The starting design is a 66-residue minibinder that sits against mesaconyl-CoA hydratase with one helix laid across a largely hydrophobic surface, one strand paired with a strand of the target, and a loop reaching toward a polar patch.

Target sequence: MRDGVIEVSPGRFRETFGRYFEDFEVGHIYEHRPGRTITDTDNVHFTLLTMNTHPAHFDYEFAKNTEFKKPLVCSPLTVALMVGMSVSDTSQKAVANLGWDKIRLSHPLFPGDTLYAESEVLDKRESSSRPEQGIVTVKTIGKNQDGKIVCTFERTMLIWKRGFGGADD

Starting binder sequence: SNWAESMAALFRALIIAERLGADDVDVRFPFENGDYDVDASDEFVARVEFTFFRDNRVSTETVYLR

Co-folded model of the target and the binder:
């Protein structure tokens, strides 16, 4: 089903993305594509940009003497990528983040690995204070190229209902 | 904006969790009037709960990030 293009003026088109509150169904799974190969540059830059000083991520002399014998992808980068990869399927029409629960990192990632993500709708409910919006909780699972789960979290979002928020622009 | 503040709080929480050796992290944001279990004042950006699994026991630590 194509739900993603509006003609903003004759011959001029804009992609639209995401789901209104009504479009989420509990139990549906959204596979987020494309996957994202993580480079040495991504990991070193993100680690240092966010002022994470743990040398396992960017000091390669240190990293070769760890149990992994190579630099480890920092956990905030993994989470940031999973969130970013999920935006067009889950949070494009979100009003606010309400929180993350059960953030778990279960398998290491290394530069050169490819991250894939998917999200399952766990719950949806009306907002008691905001009738034009609803609350959606998804579970997002990140996997490497071998199908190993590397990170999971639940995320709860406040999402516009259809007809509100101007989200088709 | 909630987007920038929520992502900053999340990243800070993950860095702290790594330093503490936490097994599980919950990050909750204040939100007005009853939605998503919010009991916040303007003083709190995020309520963070770290969970530790040690010797078949579970413990938690709560921190508030501004």
């Amino acid at each position: 089903m194509r739900d993603g293009v509006i003609e903003v003026s004759p011959g001029r088109f804009r992609e639209t993305f995401g789901r209104y509150f009504e479009d989420f169904e509990v139990g549906h799974i959204y596979e987020h594509r494309p996957g994202r190969t993580i480079t040495d540059t991504d990991n070193v830059h993100f680690t240092l940009l966010t002022m994470n000083t743990h040398p396992a991520h960017f000091d390669y002399e240190f990293a070769k003497n760890t149990e992994f014998k190579k630099p480890l992808v920092c956990s905030p980068l993994t989470v940031a990528l999973m969130v970013g990869m999920s935006v067009s399927d889950t949070s494009q029409k979100a009003v606010a983040n309400l929180g993350w629960d059960k953030i778990r990192l279960s398998h290491p990632l290394f530069p050169g690995d490819t991250l894939y993500a998917e999200s399952e709708v766990l719950d949806k409910r009306e907002s008691s204070s905001r009738p034009e919006q609803g609350i959606v909780t998804v579970k997002t699972i990140g996997k490497n190229q071998d199908g190993k789960i590397v990170c999971t979290f639940e995320r709860t979002m406040l999402i516009w209902k259809r007809g509100f928020g101007g989200a088709d622009d | 904006s909630n987007w920038a503040e929520s992502m900053a709080a999340l990243f800070r929480a993950l860095i702290i969790a790594e330093r503490l050796g936490a097994d599980d992290v919950d990050v909750r944001f204040p939100f007005e009037n009853g939605d998503y279990d919010v009991d916040a004042s303007d003083e709190f950006v995020a309520r963070v709960e770290f969970t530790f699994f040690r010797d078949n026991r579970v413990s938690t630590e709560t921190v508030y990030l501004r």

From the binder's helix, M7 and L10 lean on target W100, while F11 and L14 cover the target helix running through P76, V79 and A80. Binder V25, V27 and F29 make backbone hydrogen bonds along the target strand from L98 to I103, and the following loop meets target S127 to R130. All structures and binding effects described here are computed estimates that only experiments could confirm. Each candidate is compared with the template, the best design so far.

The first candidate, D23Y, is predicted to leave binding about the same. Aspartate and tyrosine at this strand position both only graze target I103 and R104, so the ring appears to find no new surface to cover. The starting design remains the template.

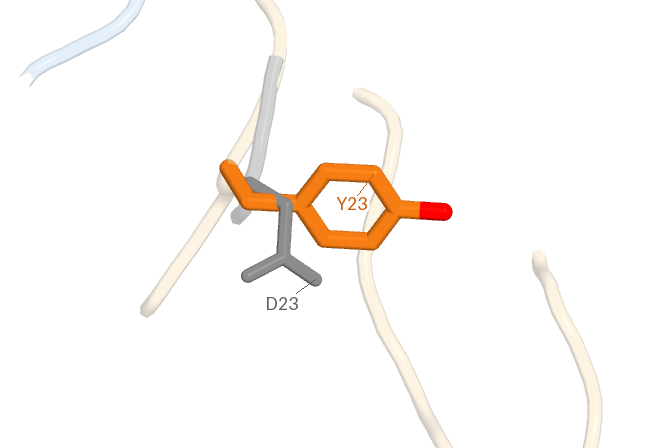
The D23Y swap, with the old side chain in gray and the new one in orange; target residues, blue in the close-ups, are too distant to be drawn here. These views use one predicted model apiece and draw its polar contacts as dashes; the text counts only contacts that most of the models share.

F31G, in the binder's loop, makes little difference to predicted binding. Phenylalanine rests against target L98 and R130, whereas glycine scarcely reaches L98, and binder D35 loses contacts with target S127 and S128. The ring seems dispensable, but the swap is not kept.

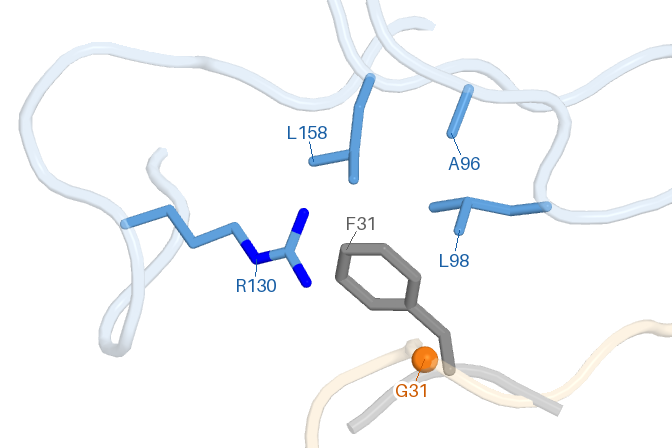
F31G beside target A96, L98, R130 and L158.

L14S/V27L/F29N is predicted to diminish binding greatly. In the template, L14 fits against target P76, V79 and I103, V27 pairs with the backbone of target W100, and F29 lies along target N97 to W100. The candidate cannot be placed reliably on the target. Making two hydrophobic contact residues small and polar is a plausible cause, although the three effects cannot be separated.

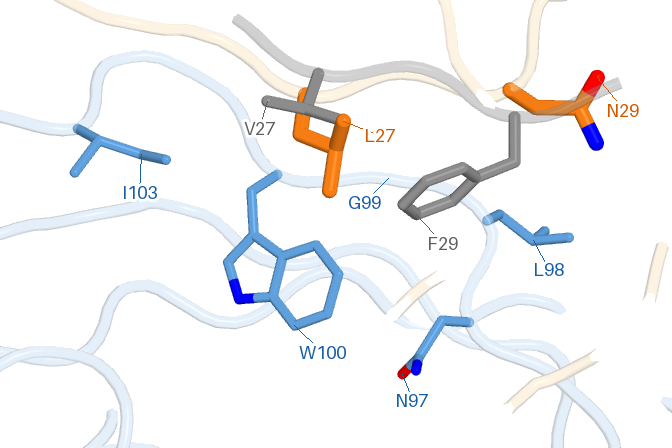
F29N and V27L laid onto the template's pose, with target N97, L98, G99, W100 and I103.

With F29W, binding is predicted to diminish. Phenylalanine touches target N97, L98, G99 and W100 and makes a backbone hydrogen bond with L98. Tryptophan keeps only the packing against L98, which suggests that the larger ring cannot settle here without disturbing the strand pairing.

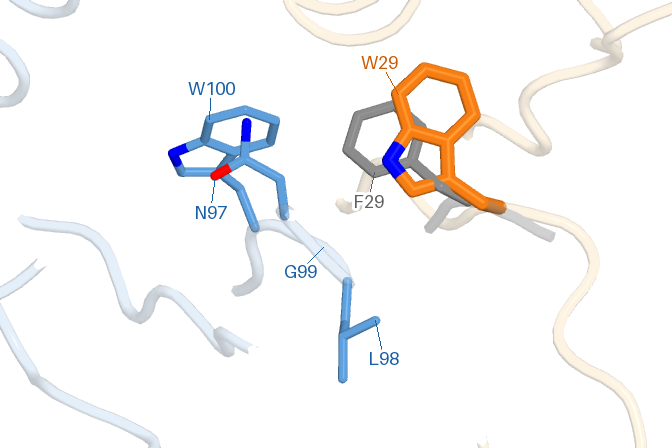
F29W alongside target N97, L98, G99 and W100.

The candidate N2G/L10Y/F31V is predicted to diminish binding sharply, and no dependable bound arrangement emerges. It replaces residues that touch target A96 and N97, W100, and L98 and R130, respectively. Since position 31 tolerates glycine, suspicion falls more on the loss of N2 or the bulky tyrosine at position 10, though neither is tested alone.

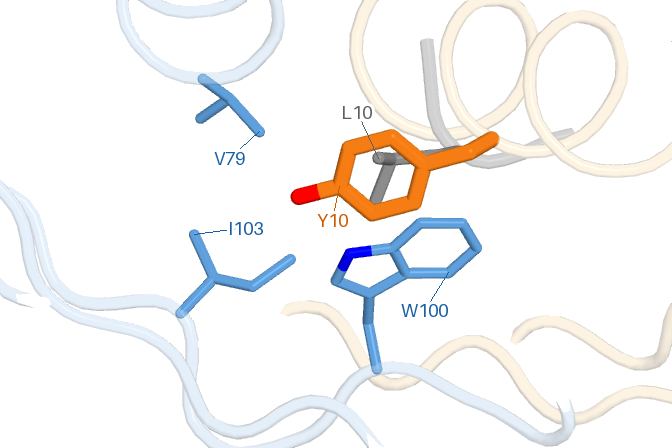
L10Y near target V79, W100 and I103.

D24E is predicted to boost binding greatly, and this candidate becomes the template. Aspartate already touches target K102 and forms a salt bridge with target R104. Glutamate keeps both interactions and also lies against R104, so its extra methylene probably gives a more comfortable reach to these long basic side chains. Elsewhere, binder I15 gains contact with target N52, and binder D35 loses a hydrogen bond to target S127.

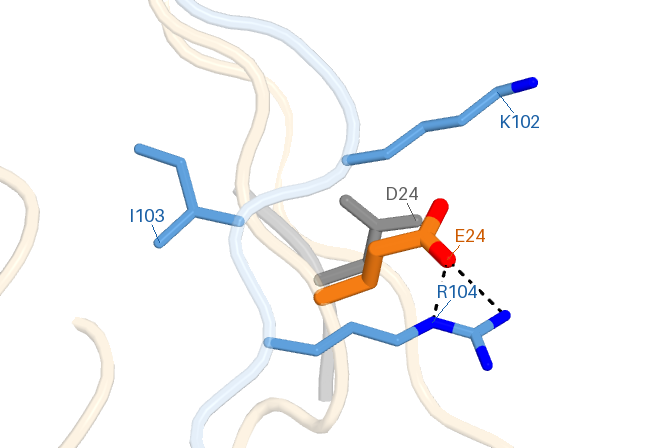
D24E with target K102, I103 and R104.

Three helix swaps together, S6L/L10V/L14M, are predicted to diminish binding. Leucine cannot reproduce the hydrogen bond from S6 to target N97, and the shorter V10 keeps target W100 but loses V79. M14 holds target P76 and V79 while trading I103 for S75. Binder N2 and W3 also shed contacts, suggesting a loosened start of the helix that cannot be pinned on one swap.

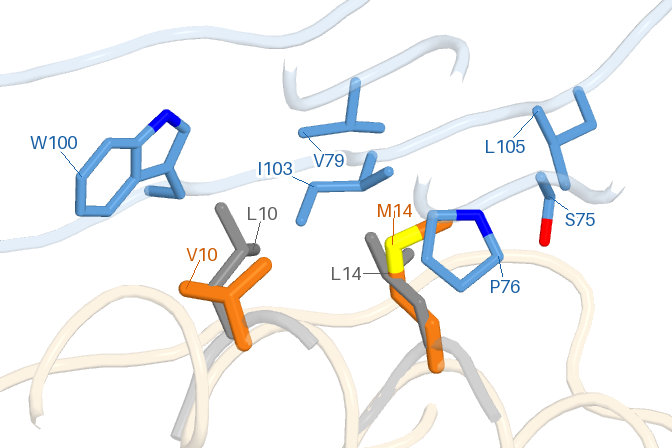
L14M and L10V among target S75, P76, V79, W100, I103 and L105.

F11M is predicted to boost binding and joins D24E in the template. Methionine gives up the ring's contact with target F46 but stays against P76 and A80. Binder M7 now reaches target V83, and binder E18 and E32 gain polar interactions with target N52 and R130, although binder L10 slips off target V79. A flexible side chain may let the helix seat itself better than a rigid ring does.

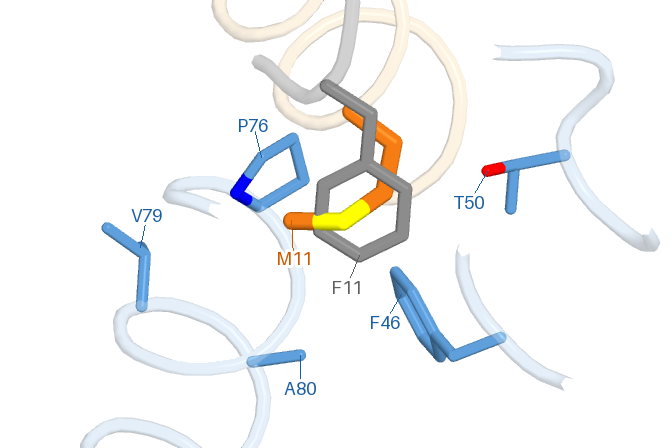
F11M facing target F46, T50, P76, V79 and A80.

For D23A, the prediction is greatly diminished binding. Alanine, like aspartate, merely brushes target I103 and R104. The contact changes lie in the distant loop, where binder E32 and D35 lose interactions with target S127 to S129 and binder F31 gains target A96. Given that tyrosine is tolerated at position 23, the local contacts do not explain this result.

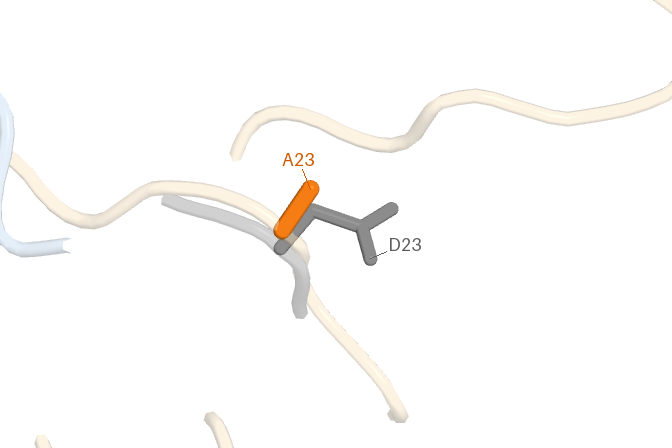
The D23A swap, with no target residue near enough to be drawn.

I15T/E24P/F29H is predicted to diminish binding severely, leaving no trustworthy placement. The template's I15 touches target T50, E24 pairs with target R104, and F29 covers target N97 to W100. Proline removes the charge and generally suits strands poorly, while threonine and histidine make hydrophobic contacts more polar. Any of these could contribute.

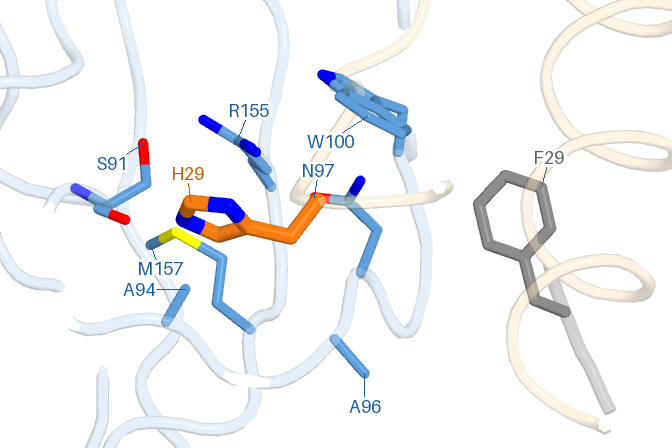
F29H laid onto the template's pose, with target S91, A94, A96, N97, W100, R155 and M157.

L10I is predicted to diminish binding by a wide margin. Both isomers touch target W100, and the lost contacts are remote, between binder D35 and target S127 and S128. Branching closer to the backbone may alter how the helix packs, but the contacts offer no direct explanation.

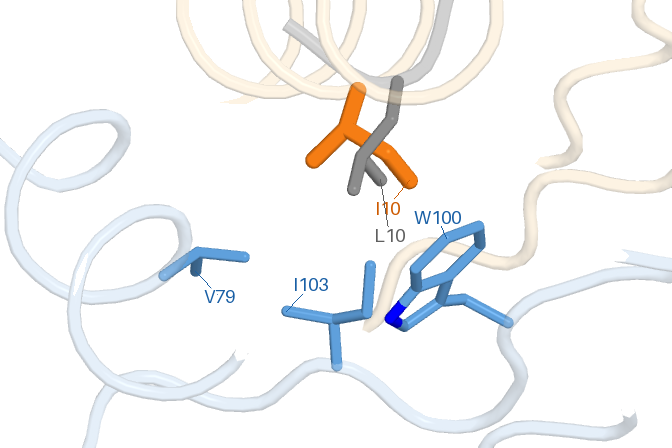
L10I next to target V79, W100 and I103.

Combining E24Q/E32Q/Y36E is predicted to diminish binding. Q24 replaces the salt bridge to target R104 with a hydrogen bond, and Q32 gives up the salt bridge to target R130. E36 finds no lasting partner where tyrosine rests on target L98 and T156. A carboxylate is probably a poor substitute for that ring, though its share of the loss is uncertain.

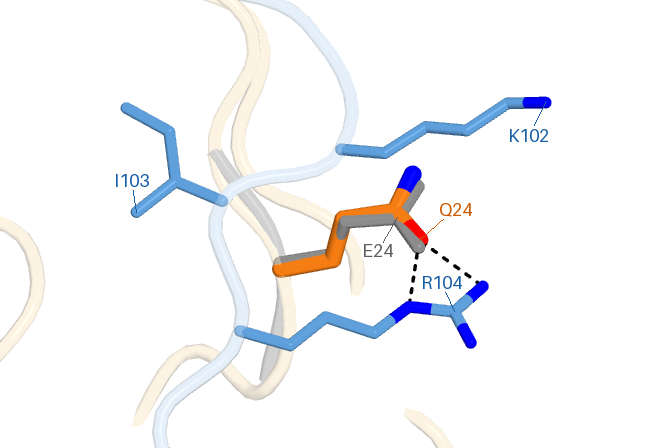
E24Q beside target K102, I103 and R104.

W3M/L14M/F31D is predicted to boost binding, and all three swaps enter the template. M3 retains the tryptophan's contacts with target A94 to N97, and M14 retains the leucine's with target P76, V79 and I103. D31 stays against target L98 and forms a salt bridge with R130, as binder E32 loses its own. Binder L10 and M11 also gain target V79, and binder I15 gains target P76. Closer helix packing and the relocated charge pair may both help, but no single swap can take the credit.

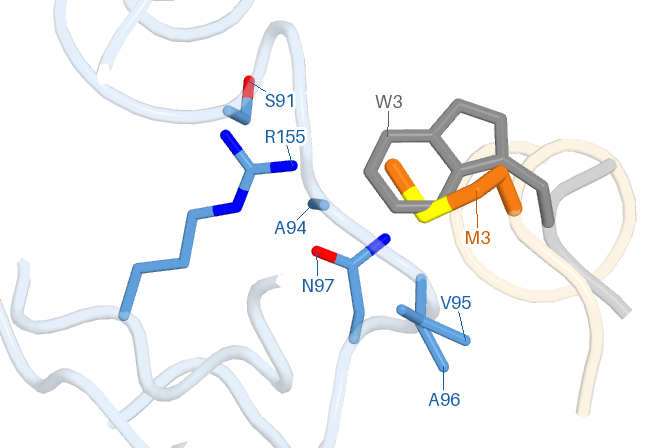
W3M with target S91, A94, V95, A96, N97 and R155.

With L10R, binding is predicted to diminish drastically, and the binder has no reliable placement. Leucine sits against target V79 and W100, a nonpolar setting that probably cannot compensate for burying a long, charged side chain.

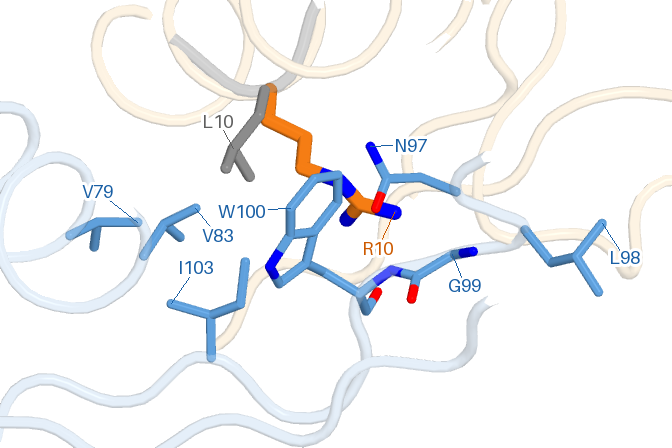
L10R laid onto the template's pose, with target V79, V83, N97 to W100, and I103.

L10W is predicted to diminish binding greatly. Tryptophan keeps target V79 and W100 and adds P76 and A80, yet binder M3 loses target A94 and V95, and binder M7 loses target V83. The indole may wedge the start of the helix away, so that more contact at one position means a poorer fit overall.

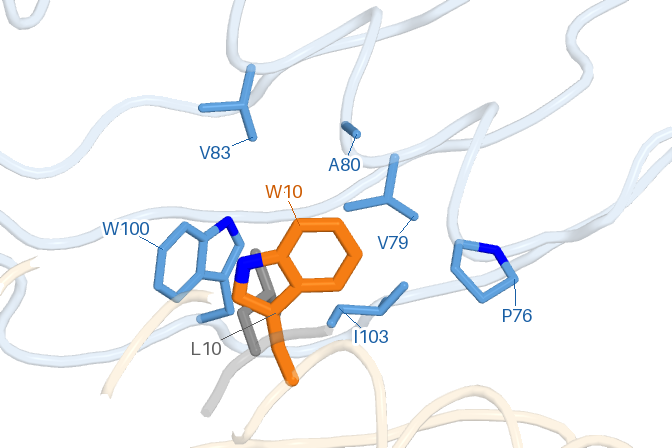
L10W among target P76, V79, A80, V83, W100 and I103.

On its own, E24Q leaves predicted binding essentially unchanged, and the template keeps glutamate. Glutamine still lies against target K102 and R104, with a hydrogen bond replacing the salt bridge. Length therefore seems to matter more than charge here, and the loss with E24Q/E32Q/Y36E more likely comes from its loop swaps.

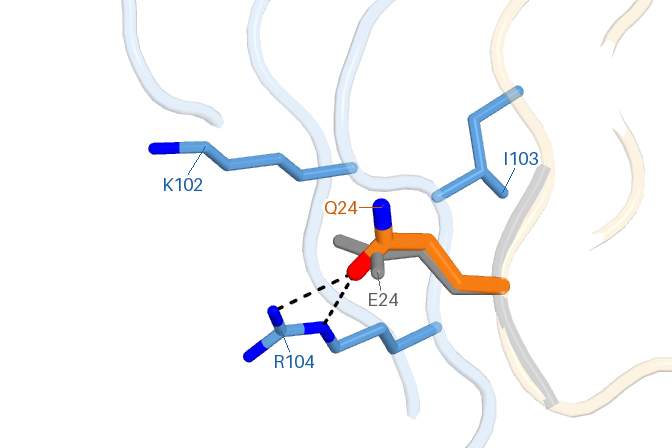
E24Q with target K102, I103 and R104.

M11L has no appreciable effect on predicted binding and is not carried forward. Methionine touches target P76, V79 and A80, while leucine keeps P76 and turns toward F46 and T50. Binder I15 shifts from target T50 to N52. One set of hydrophobic contacts apparently substitutes for another.

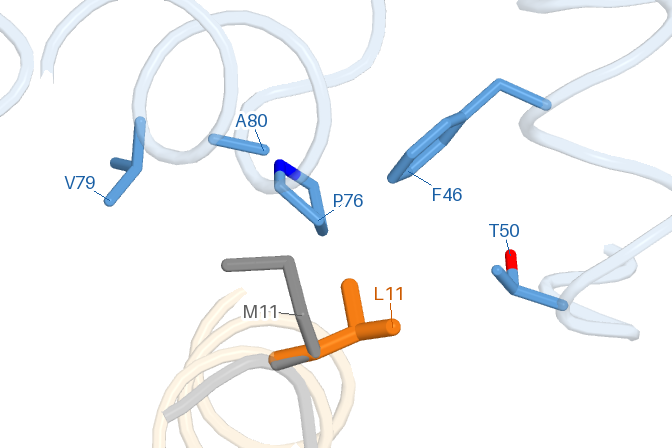
M11L facing target F46, T50, P76, V79 and A80.

The best design overall carries W3M/F11M/L14M/D24E/F31D. Together these swaps are predicted to boost binding greatly over the start, and the interface is modelled with confidence.

Final binder sequence: SNMAESMAALMRAMIIAERLGADEVDVRFPDENGDYDVDASDEFVARVEFTFFRDNRVSTETVYLR

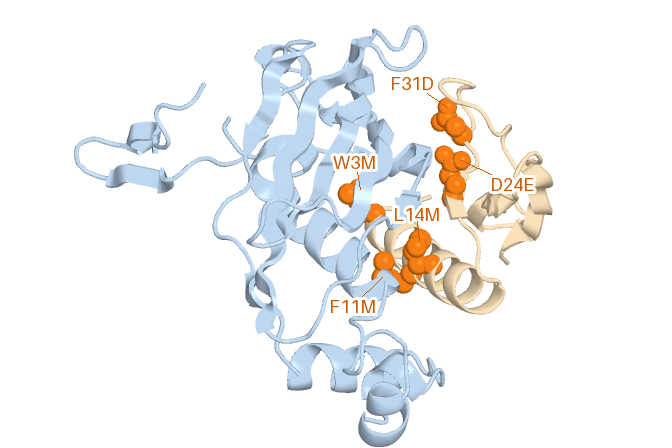
The final complex, with the target in pale blue, the binder in pale orange and the side chains that differ from the start as orange spheres.

Against this target, the predictions favor a helix that presents medium-sized hydrophobic side chains to target P76, V79, A80 and W100. Binder position 10 is especially demanding: leucine is preferred, and isoleucine, tryptophan and arginine are each to be avoided. Position 11 takes methionine or leucine over phenylalanine. Methionine fits positions 3 and 14, though it is tested there only in combination, and S6 supplies a hydrogen bond to target N97.

Along the binder's strand, the predictions favor intact backbone pairing, phenylalanine rather than tryptophan at position 29, and a polar side chain as long as glutamate or glutamine at position 24 to meet target K102 and R104. Position 23 accepts aspartate or tyrosine but not alanine, despite its slight contact. In the loop, position 31 needs no ring and can offer aspartate to target R130, while Y36 is probably best left against target L98 and T156. Combinations that put polar residues at hydrophobic positions 14, 15 and 29, or proline in the strand, are disfavored.